Interviewer: The target is a putative methylated DNA-protein cysteine methyltransferase from Gammaproteobacteria.

Target sequence: MNDSQKIYQVLHSIPKGRLCSYGEVAKLAGLPGKARWVGKLLSQLPADSKLPWFRVINAQGKISFPPGSESHSRQLNHLIEEGSADHQGKILWRECRWC

Starting antibody Fv: VH: QVHLQQSGAELLRPGTSVKMSCKASGYTSTRSTVGWTKQRPGHGLEWIGDIFPRSGRTNYNEKFKGKATLTADKSSSTAYMQFSSLTSEDSAIYYCAREPPKPVPRNLLPYWGQGTSVTVSS VL: DIILTQDELSNPVTSGESVSISCRSSKSGFGGIPIIIVNWFLQRPGQSPQLLIYLISNRASGVSDRFSGSGSGTDFTLEISRVKAEDVGVYYCQQTFGDIITFGGGTKLEIK

Here is the predicted structure of the unmutated complex.
Amino acid sequence: MNDSQKIYQVLHSIPKGRLCSYGEVAKLAGLPGKARWVGKLLSQLPADSKLPWFRVINAQGKISFPPGSESHSRQLNHLIEEGSADHQGKILWRECRWC
Amino acid sequence: QVHLQQSGAELLRPGTSVKMSCKASGYTSTRSTVGWTKQRPGHGLEWIGDIFPRSGRTNYNEKFKGKATLTADKSSSTAYMQFSSLTSEDSAIYYCAREPPKPVPRNLLPYWGQGTSVTVSS
Amino acid sequence: DIILTQDELSNPVTSGESVSISCRSSKSGFGGIPIIIVNWFLQRPGQSPQLLIYLISNRASGVSDRFSGSGSGTDFTLEISRVKAEDVGVYYCQQTFGDIITFGGGTKLEIK
Repeated sequence: MNDSQKIYQVLHSIPKGRLCSYGEVAKLAGLPGKARWVGKLLSQLPADSKLPWFRVINAQGKISFPPGSESHSRQLNHLIEEGSADHQGKILWRECRWC
Repeated sequence: QVHLQQSGAELLRPGTSVKMSCKASGYTSTRSTVGWTKQRPGHGLEWIGDIFPRSGRTNYNEKFKGKATLTADKSSSTAYMQFSSLTSEDSAIYYCAREPPKPVPRNLLPYWGQGTSVTVSS
Repeated sequence: DIILTQDELSNPVTSGESVSISCRSSKSGFGGIPIIIVNWFLQRPGQSPQLLIYLISNRASGVSDRFSGSGSGTDFTLEISRVKAEDVGVYYCQQTFGDIITFGGGTKLEIK
């Protein structure tokens, strides 16, 4: 199993309504220190992927896209829909962290 | 380690509802998802849904939306499943299962309750 | 929707033999990404399901090394070497796609 497939398995394992950091995804995949590589792989996911890329945020509990950007809003909307962010857009990192 | 104790057998009439429980003891965490599975006699396992007790967030098999309601009480380490509008098709054993308390890179259900037998009689 | 198909074993198995149990998925992944979480459970008569294998090939804690899992694409296999009486029961494969959990129909193992 190649390194990207290991990351995809961890990504697919994140339960609905739960959150992980890029570094912890890499660590669980057996690839410690590869947090930036995880970010790159998530940015390259096909549009019809069922992988929950939006469940991965930075270690500070924030979405990595610039606030106010379209990408930030899309990810935040996914988190609100799943209940890992509240309706005011506060990410419930402590409450929902899986890894 | 982790032990899941489910509520006792139920004998019910059609058109009523039932609420069954799944209490965790031993090493547990509000960060462990609780899943529910149906098994009719002579049939296999069928996933109903799961709940994340810390947030109360639920995820349902579409077949059971409107039929099953999952809730959790964090203070008692107990998850609940309520079934409504019972029919004979609901006669089954219902299992709860939990993830490990530590994060692992998979959707594991290593801890299962003993099952709750539900019989819906005419 | 994902459908997991498990074939029936044609005959009861002789104690000490090896047996293979198949699980076939209706899909191999999404968008060319072969992401399948495949787990195997044993349900012995009158008991709750027990996790045997997770993520295709990893044995769960306390599970005998007589059990092994393999597969890729749409085809997955549970191998049981030196079958014992304690192995009698129904074996289920299970996978997750898009937060949907699906079980196979089960494969009954009997010993003659």

Designer: Every structure and outcome here is a model prediction, not a measurement.

Interviewer: Numbering each chain sequentially, the first step is VL G31V, in CDR-L1. Say whether it raises predicted binding.

Designer: It does, by a large margin, so this becomes the working design. The glycine only grazes target P46 and D48, whereas valine rests against P46, probably burying more nonpolar surface. Other contacts shift too: VH E99 and VH R106 gain hydrogen bonds to target W98 and H12, while VL I37 leaves H12.

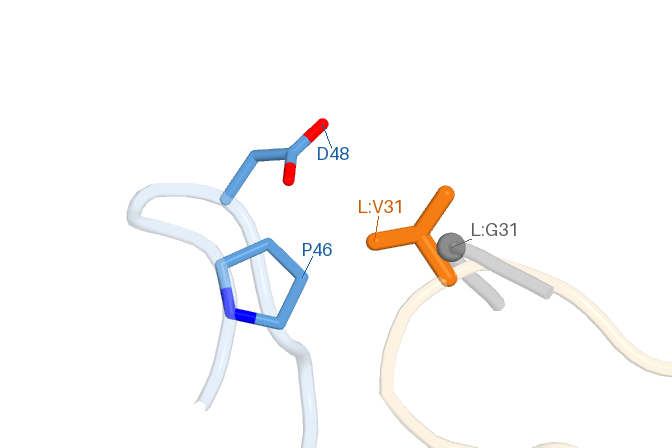
VL G31V near target P46 and D48, with the old side chain gray, the new one orange and target residues blue. Dashes in these pictures mark polar contacts in a single prediction; the description keeps to bonds found in a majority of the models.

Interviewer: With VL T96H, in CDR-L3, is the predicted binder stronger or weaker than the working design?

Designer: Much weaker, so the change is dropped. The threonine lightly brushes target H12. With histidine, the complex cannot be placed reliably, so there are no new contacts to explain the loss.

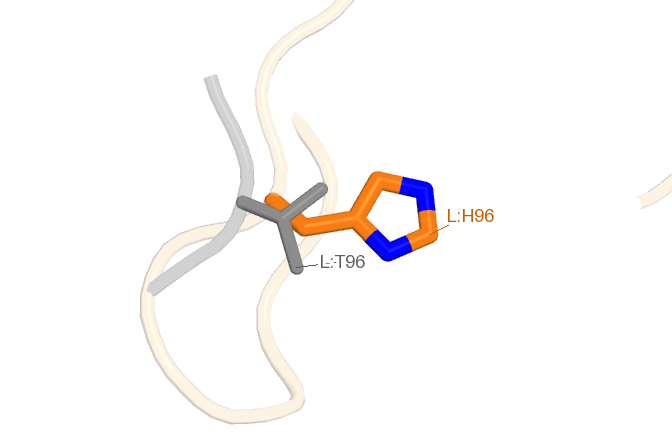
VL T96H, with no target residue near enough to draw.

Interviewer: Do VH R57V, VL I37H and VL T96H together hold the target more firmly?

Designer: Yes, more firmly in the prediction, and all three carry forward. In CDR-H2, VH R57 hydrogen-bonds to the backbone of target E82 but sits near K16, another positive charge. Valine trades that bond and repulsion for contact with target G17 and G83. VL H37 lies against target H12 and hydrogen-bonds to S13, where isoleucine only skims Q9. VL H96 also meets H12, so its effect seems to depend on its partners, though no single change can take the credit.

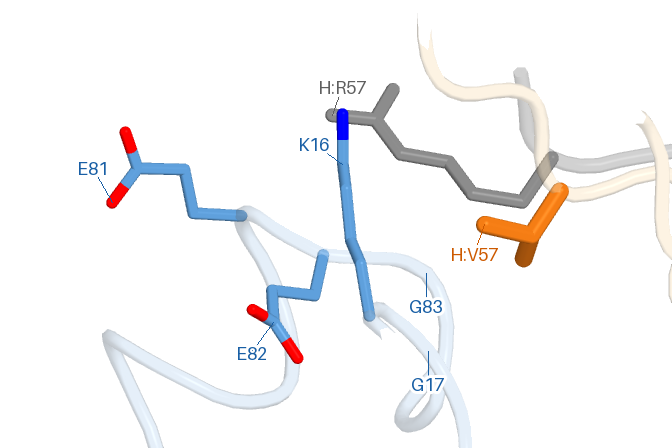
VH R57V with target K16, G17, E81, E82 and G83.

Interviewer: Does combining VH R54G, VH N107R and VL H37I help or hurt?

Designer: It hurts predicted binding, so the working design stays. Glycine gives up the contact between VH R54 and target E95, and VH 107, in CDR-H3, has no lasting contact with either side chain. Isoleucine at VL 37 touches target Q9 instead of H12 and S13, and its side chain cannot hydrogen-bond. Either loss could matter.

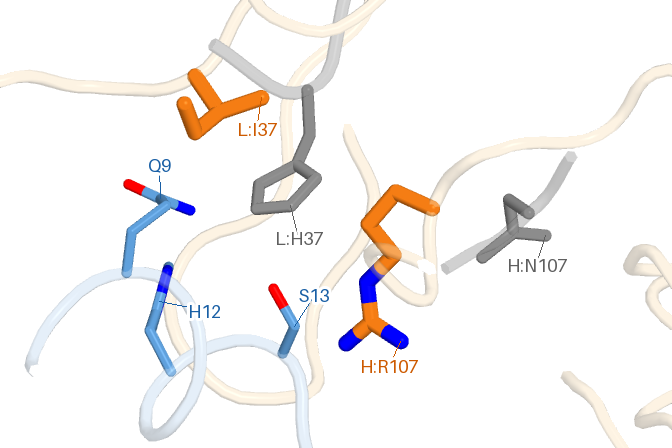
VL H37I and VH N107R with target Q9, H12 and S13.

Interviewer: Does affinity improve with VH P103D plus VL F30Y, I33F and G98S?

Designer: No, predicted affinity drops sharply, and none is kept. VL Y30 adds a hydrogen bond to the backbone of target K50, and VL F33 extends its reach to H12. But VL S98 lacks the glycine's backbone bond to H12, and VH D103 abandons the proline's contacts with target W98 and C99. A charged side chain plausibly suits that nonpolar patch poorly.

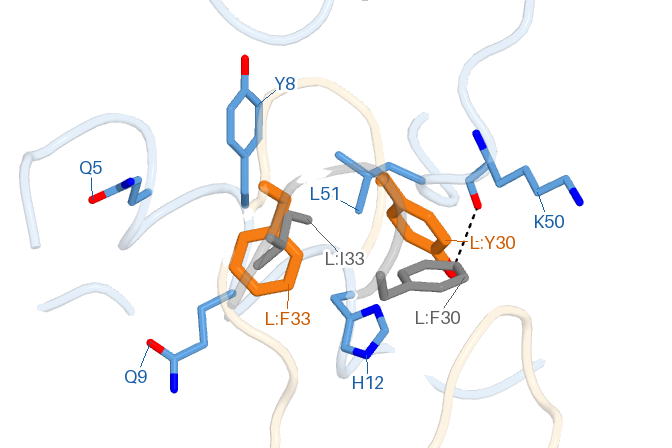
VL I33F and F30Y with target Q5, Y8, Q9, H12, K50 and L51.

Interviewer: Say whether VH R54G and V104I with VL F30I and I36V raise binding.

Designer: They don't; they lower it in the model, and are set aside. VH I104 reaches target L28, where valine only grazes W98, and VL V36 keeps the contact with Q9. However, VH G54 nearly loses target E95, and VL I30 retains H12 but not the phenylalanine's K50 and L51. The smaller side chains may leave too little surface covered.

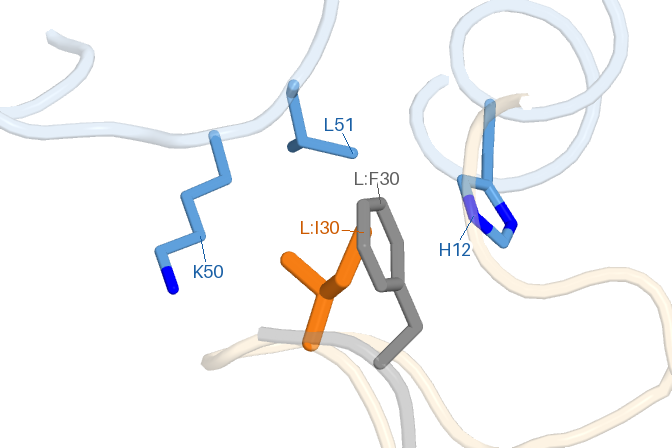
VL F30I with target H12, K50 and L51.

Interviewer: Which describes VH N59Q with VL G32F, G98D and D99E: a stronger binder or a weaker one?

Designer: A far weaker one, as predicted, so nothing carries over. VL F32 covers target Y8, L45, P46, S49 and L51, where glycine has no stable contact. VL D98 swaps a backbone bond to target H12 for a salt bridge with K50. VH Q59 still meets target K16, and VL E99 still pairs with R55. Meanwhile VL F30 and VL V31 lose K50, and VL P34 loses its backbone bond to Q9. The new contacts may come at the cost of how these loops sit.

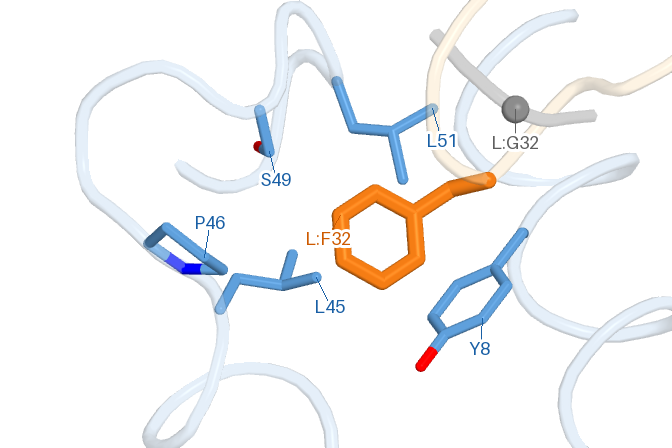
VL G32F with target Y8, L45, P46, S49 and L51.

Interviewer: Is the target bound more firmly with VH S55G, VL V31P and VL D99V?

Designer: No, far less firmly by prediction, and they are discarded. Beforehand, VH S55 skims target C96, VL V31 touches K50, and VL D99 forms a salt bridge with R55. Valine cannot make that bridge, and proline could distort CDR-L1, but without a dependable structure these remain guesses.

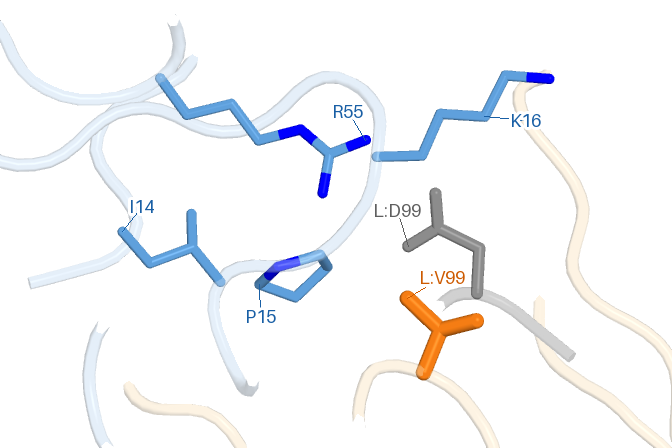
VL D99V with target I14, P15, K16 and R55.

Interviewer: Do VH S55N and L108T with VL F30I and V31G help or hurt?

Designer: They help predicted binding, giving a new working design. Asparagine reaches farther than serine: VH N55 hydrogen-bonds to the backbone of target G17 and lies against E95 and C96. VH 108 has no lasting contact either way. VL I30 this time keeps target H12, K50 and L51. VL 31 returns to glycine and gives up K50, which VL F97 picks up, so the earlier valine is dispensable in this setting. VH N55 is a plausible contributor, but it is not tested alone.

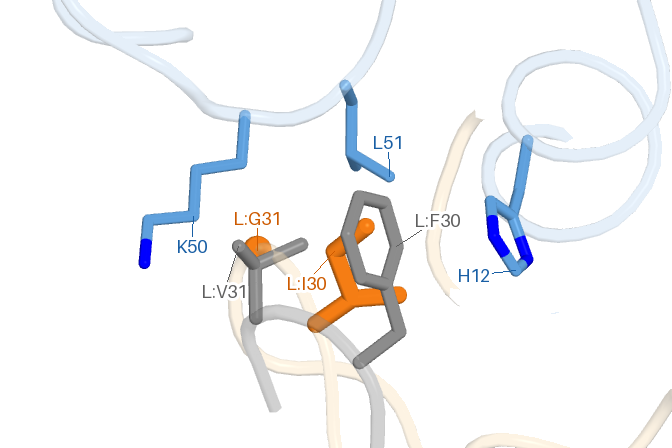
VL F30I and V31G with target H12, K50 and L51.

Interviewer: Do VH V104I, VH N107R and VL I36V improve affinity?

Designer: No, computed affinity drops, and they are left out. VH I104 loses the valine's faint touch on target W98, and VL V36 loosens against Q9. Previously out of contact, VH 107 now meets target P15, but VH R106 loses it, so the new arginine may simply displace its neighbor.

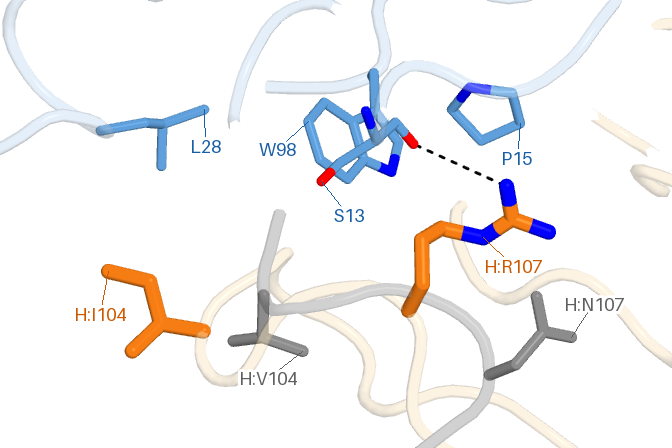
VH N107R and V104I with target S13, P15, L28 and W98, the old binder overlaid on the new pose.

Interviewer: Say whether VH N55Y and R106W with VL H37T and H96T raise binding.

Designer: They don't; predicted binding falls steeply, and the working design stands. These changes replace the side chain bonded to target G17, the arginine on S13 and P15, and both histidines around H12. No trustworthy arrangement emerges, so the cause cannot be narrowed down.

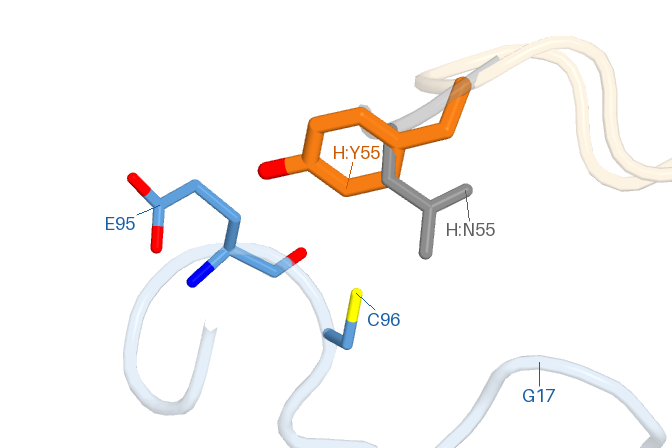
VH N55Y with target G17, E95 and C96.

Interviewer: Is the VL D99E variant stronger or weaker?

Designer: Weaker in the prediction, so aspartate stays. Glutamate keeps the salt bridge with target R55 and no longer sits near the negative E82. But it loses the aspartate's contact with target K16, including a hydrogen bond to its backbone, and VH N59 loses K16 too. With the charge unchanged, the extra methylene seems to spoil the fit.

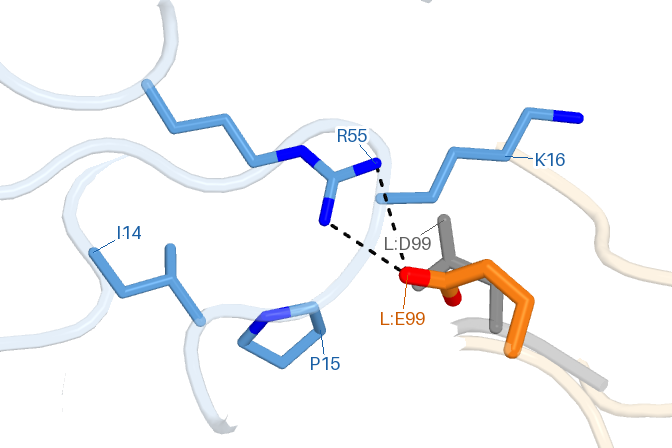
VL D99E with target I14, P15, K16 and R55.

Interviewer: Do VH N107R, VH P110V and VL I36V leave the target more firmly bound?

Designer: No, less firmly as modelled, so they are not adopted. VL 36 still touches target Q9, and VH 110 stays out of contact. VH R107 gains target S13 and P15 while VH R106 loses both, again suggesting an exchange with no net gain. VH P103 also loses target L28.

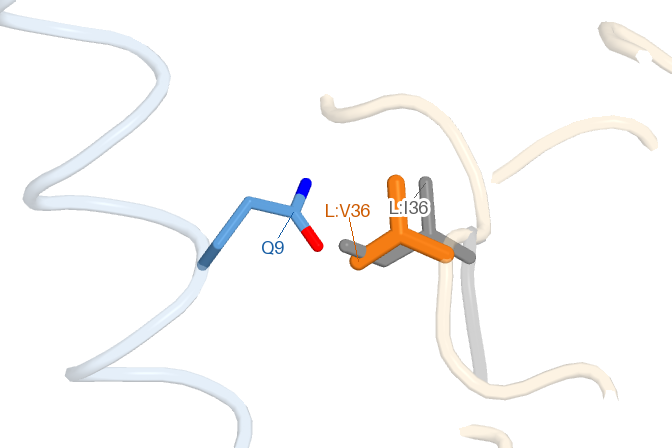
VL I36V with target Q9.

Interviewer: Do VH F52E, VH V104I and VL G98N help or hurt?

Designer: They hurt predicted binding badly, and are dropped. VH I104 sits more fully against target W98, and VL N98 preserves the backbone bond to H12. VH E52 keeps the phenylalanine's contact with target R18 and adds a salt bridge. Yet VH R54 loses target R94 and E95 and ends up near the like-charged R18, while VH N55 loses its bond to G17. That disturbance of CDR-H2 may outweigh the bridge.

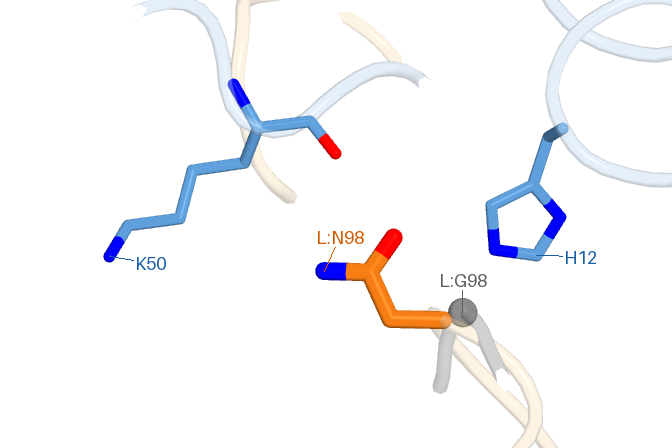
VL G98N with target H12 and K50.

Interviewer: Does VL I36E improve affinity?

Designer: No, predicted affinity declines, so isoleucine remains. Both touch target Q9, and the glutamate variant adds a backbone hydrogen bond there. However, VL I30 loses target H12, VL I33 loses Q9 and VL F97 loses K50. Although VL I35 and VL H37 gain contacts, the rearranged loop apparently fits less well.

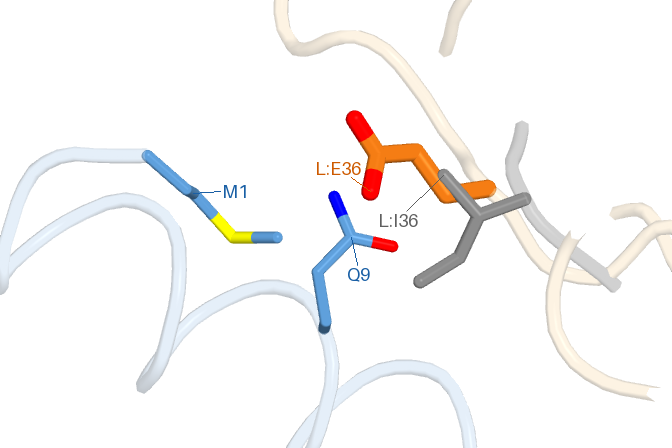
VL I36E with target M1 and Q9.

Interviewer: Say whether VH R54L, VH T108I and VL I36N raise binding.

Designer: They don't; modelled binding is far lower, and none is kept. VH L54 still touches target E95 but cannot make the arginine's hydrogen bond to the backbone of R94. Nearby, VH N55 and VH V57 both lose target G17. VH 108 remains out of contact, and VL N36 adds a backbone bond to target Q9. The loosened CDR-H2 is a possible cause.

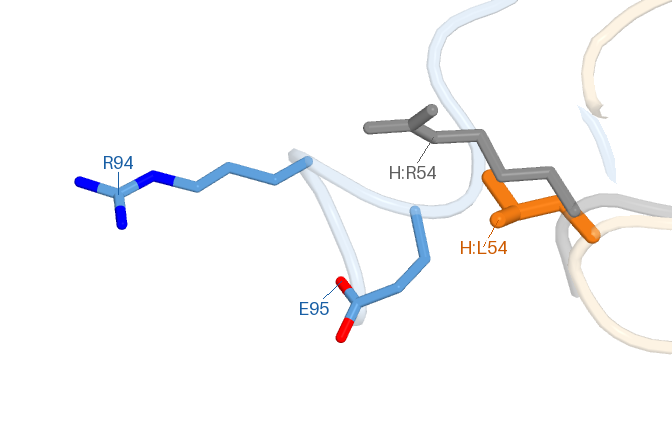
VH R54L with target R94 and E95.

Interviewer: Which design comes out best?

Designer: The working design from step nine, predicted to bind far better than the start, with a confidently modelled interface. It carries VH S55N, R57V and L108T, and VL F30I, I37H and T96H.

Its sequence: VH: QVHLQQSGAELLRPGTSVKMSCKASGYTSTRSTVGWTKQRPGHGLEWIGDIFPRNGVTNYNEKFKGKATLTADKSSSTAYMQFSSLTSEDSAIYYCAREPPKPVPRNTLPYWGQGTSVTVSS VL: DIILTQDELSNPVTSGESVSISCRSSKSGIGGIPIIHVNWFLQRPGQSPQLLIYLISNRASGVSDRFSGSGSGTDFTLEISRVKAEDVGVYYCQQHFGDIITFGGGTKLEIK

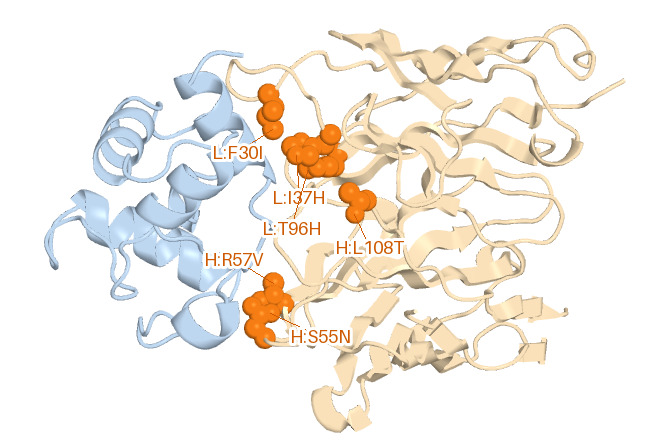
The final complex, with the target pale blue, the binder pale orange and side chains that differ from the start as orange spheres.

Interviewer: What does this target want from a binder?

Designer: Around target H12 and S13, the predictions favor histidines at both VL 37 and VL 96, supported by the backbone of VL G98 and by VH R106. They favor nonpolar side chains at VL 30, 33 and 36, along target Y8, Q9, K50 and L51, and a short acid at VL 99, bridging to R55 while bonding to K16.

In CDR-H2, they favor VH F52 against target R18, hydrogen-bond donors VH R54 and VH N55 for the backbones of R94 and G17, and a small, uncharged VH V57 beside K16. VH P103 covers target L28, W98 and C99.

The clearest things to avoid are glutamate at VL 99 or VL 36, and VL H96 introduced alone. Replacing VH R54 or adding VH R107 also fares poorly, though only ever alongside other changes. A new hydrogen bond or salt bridge tends not to pay off in these predictions when neighboring contacts are lost with it.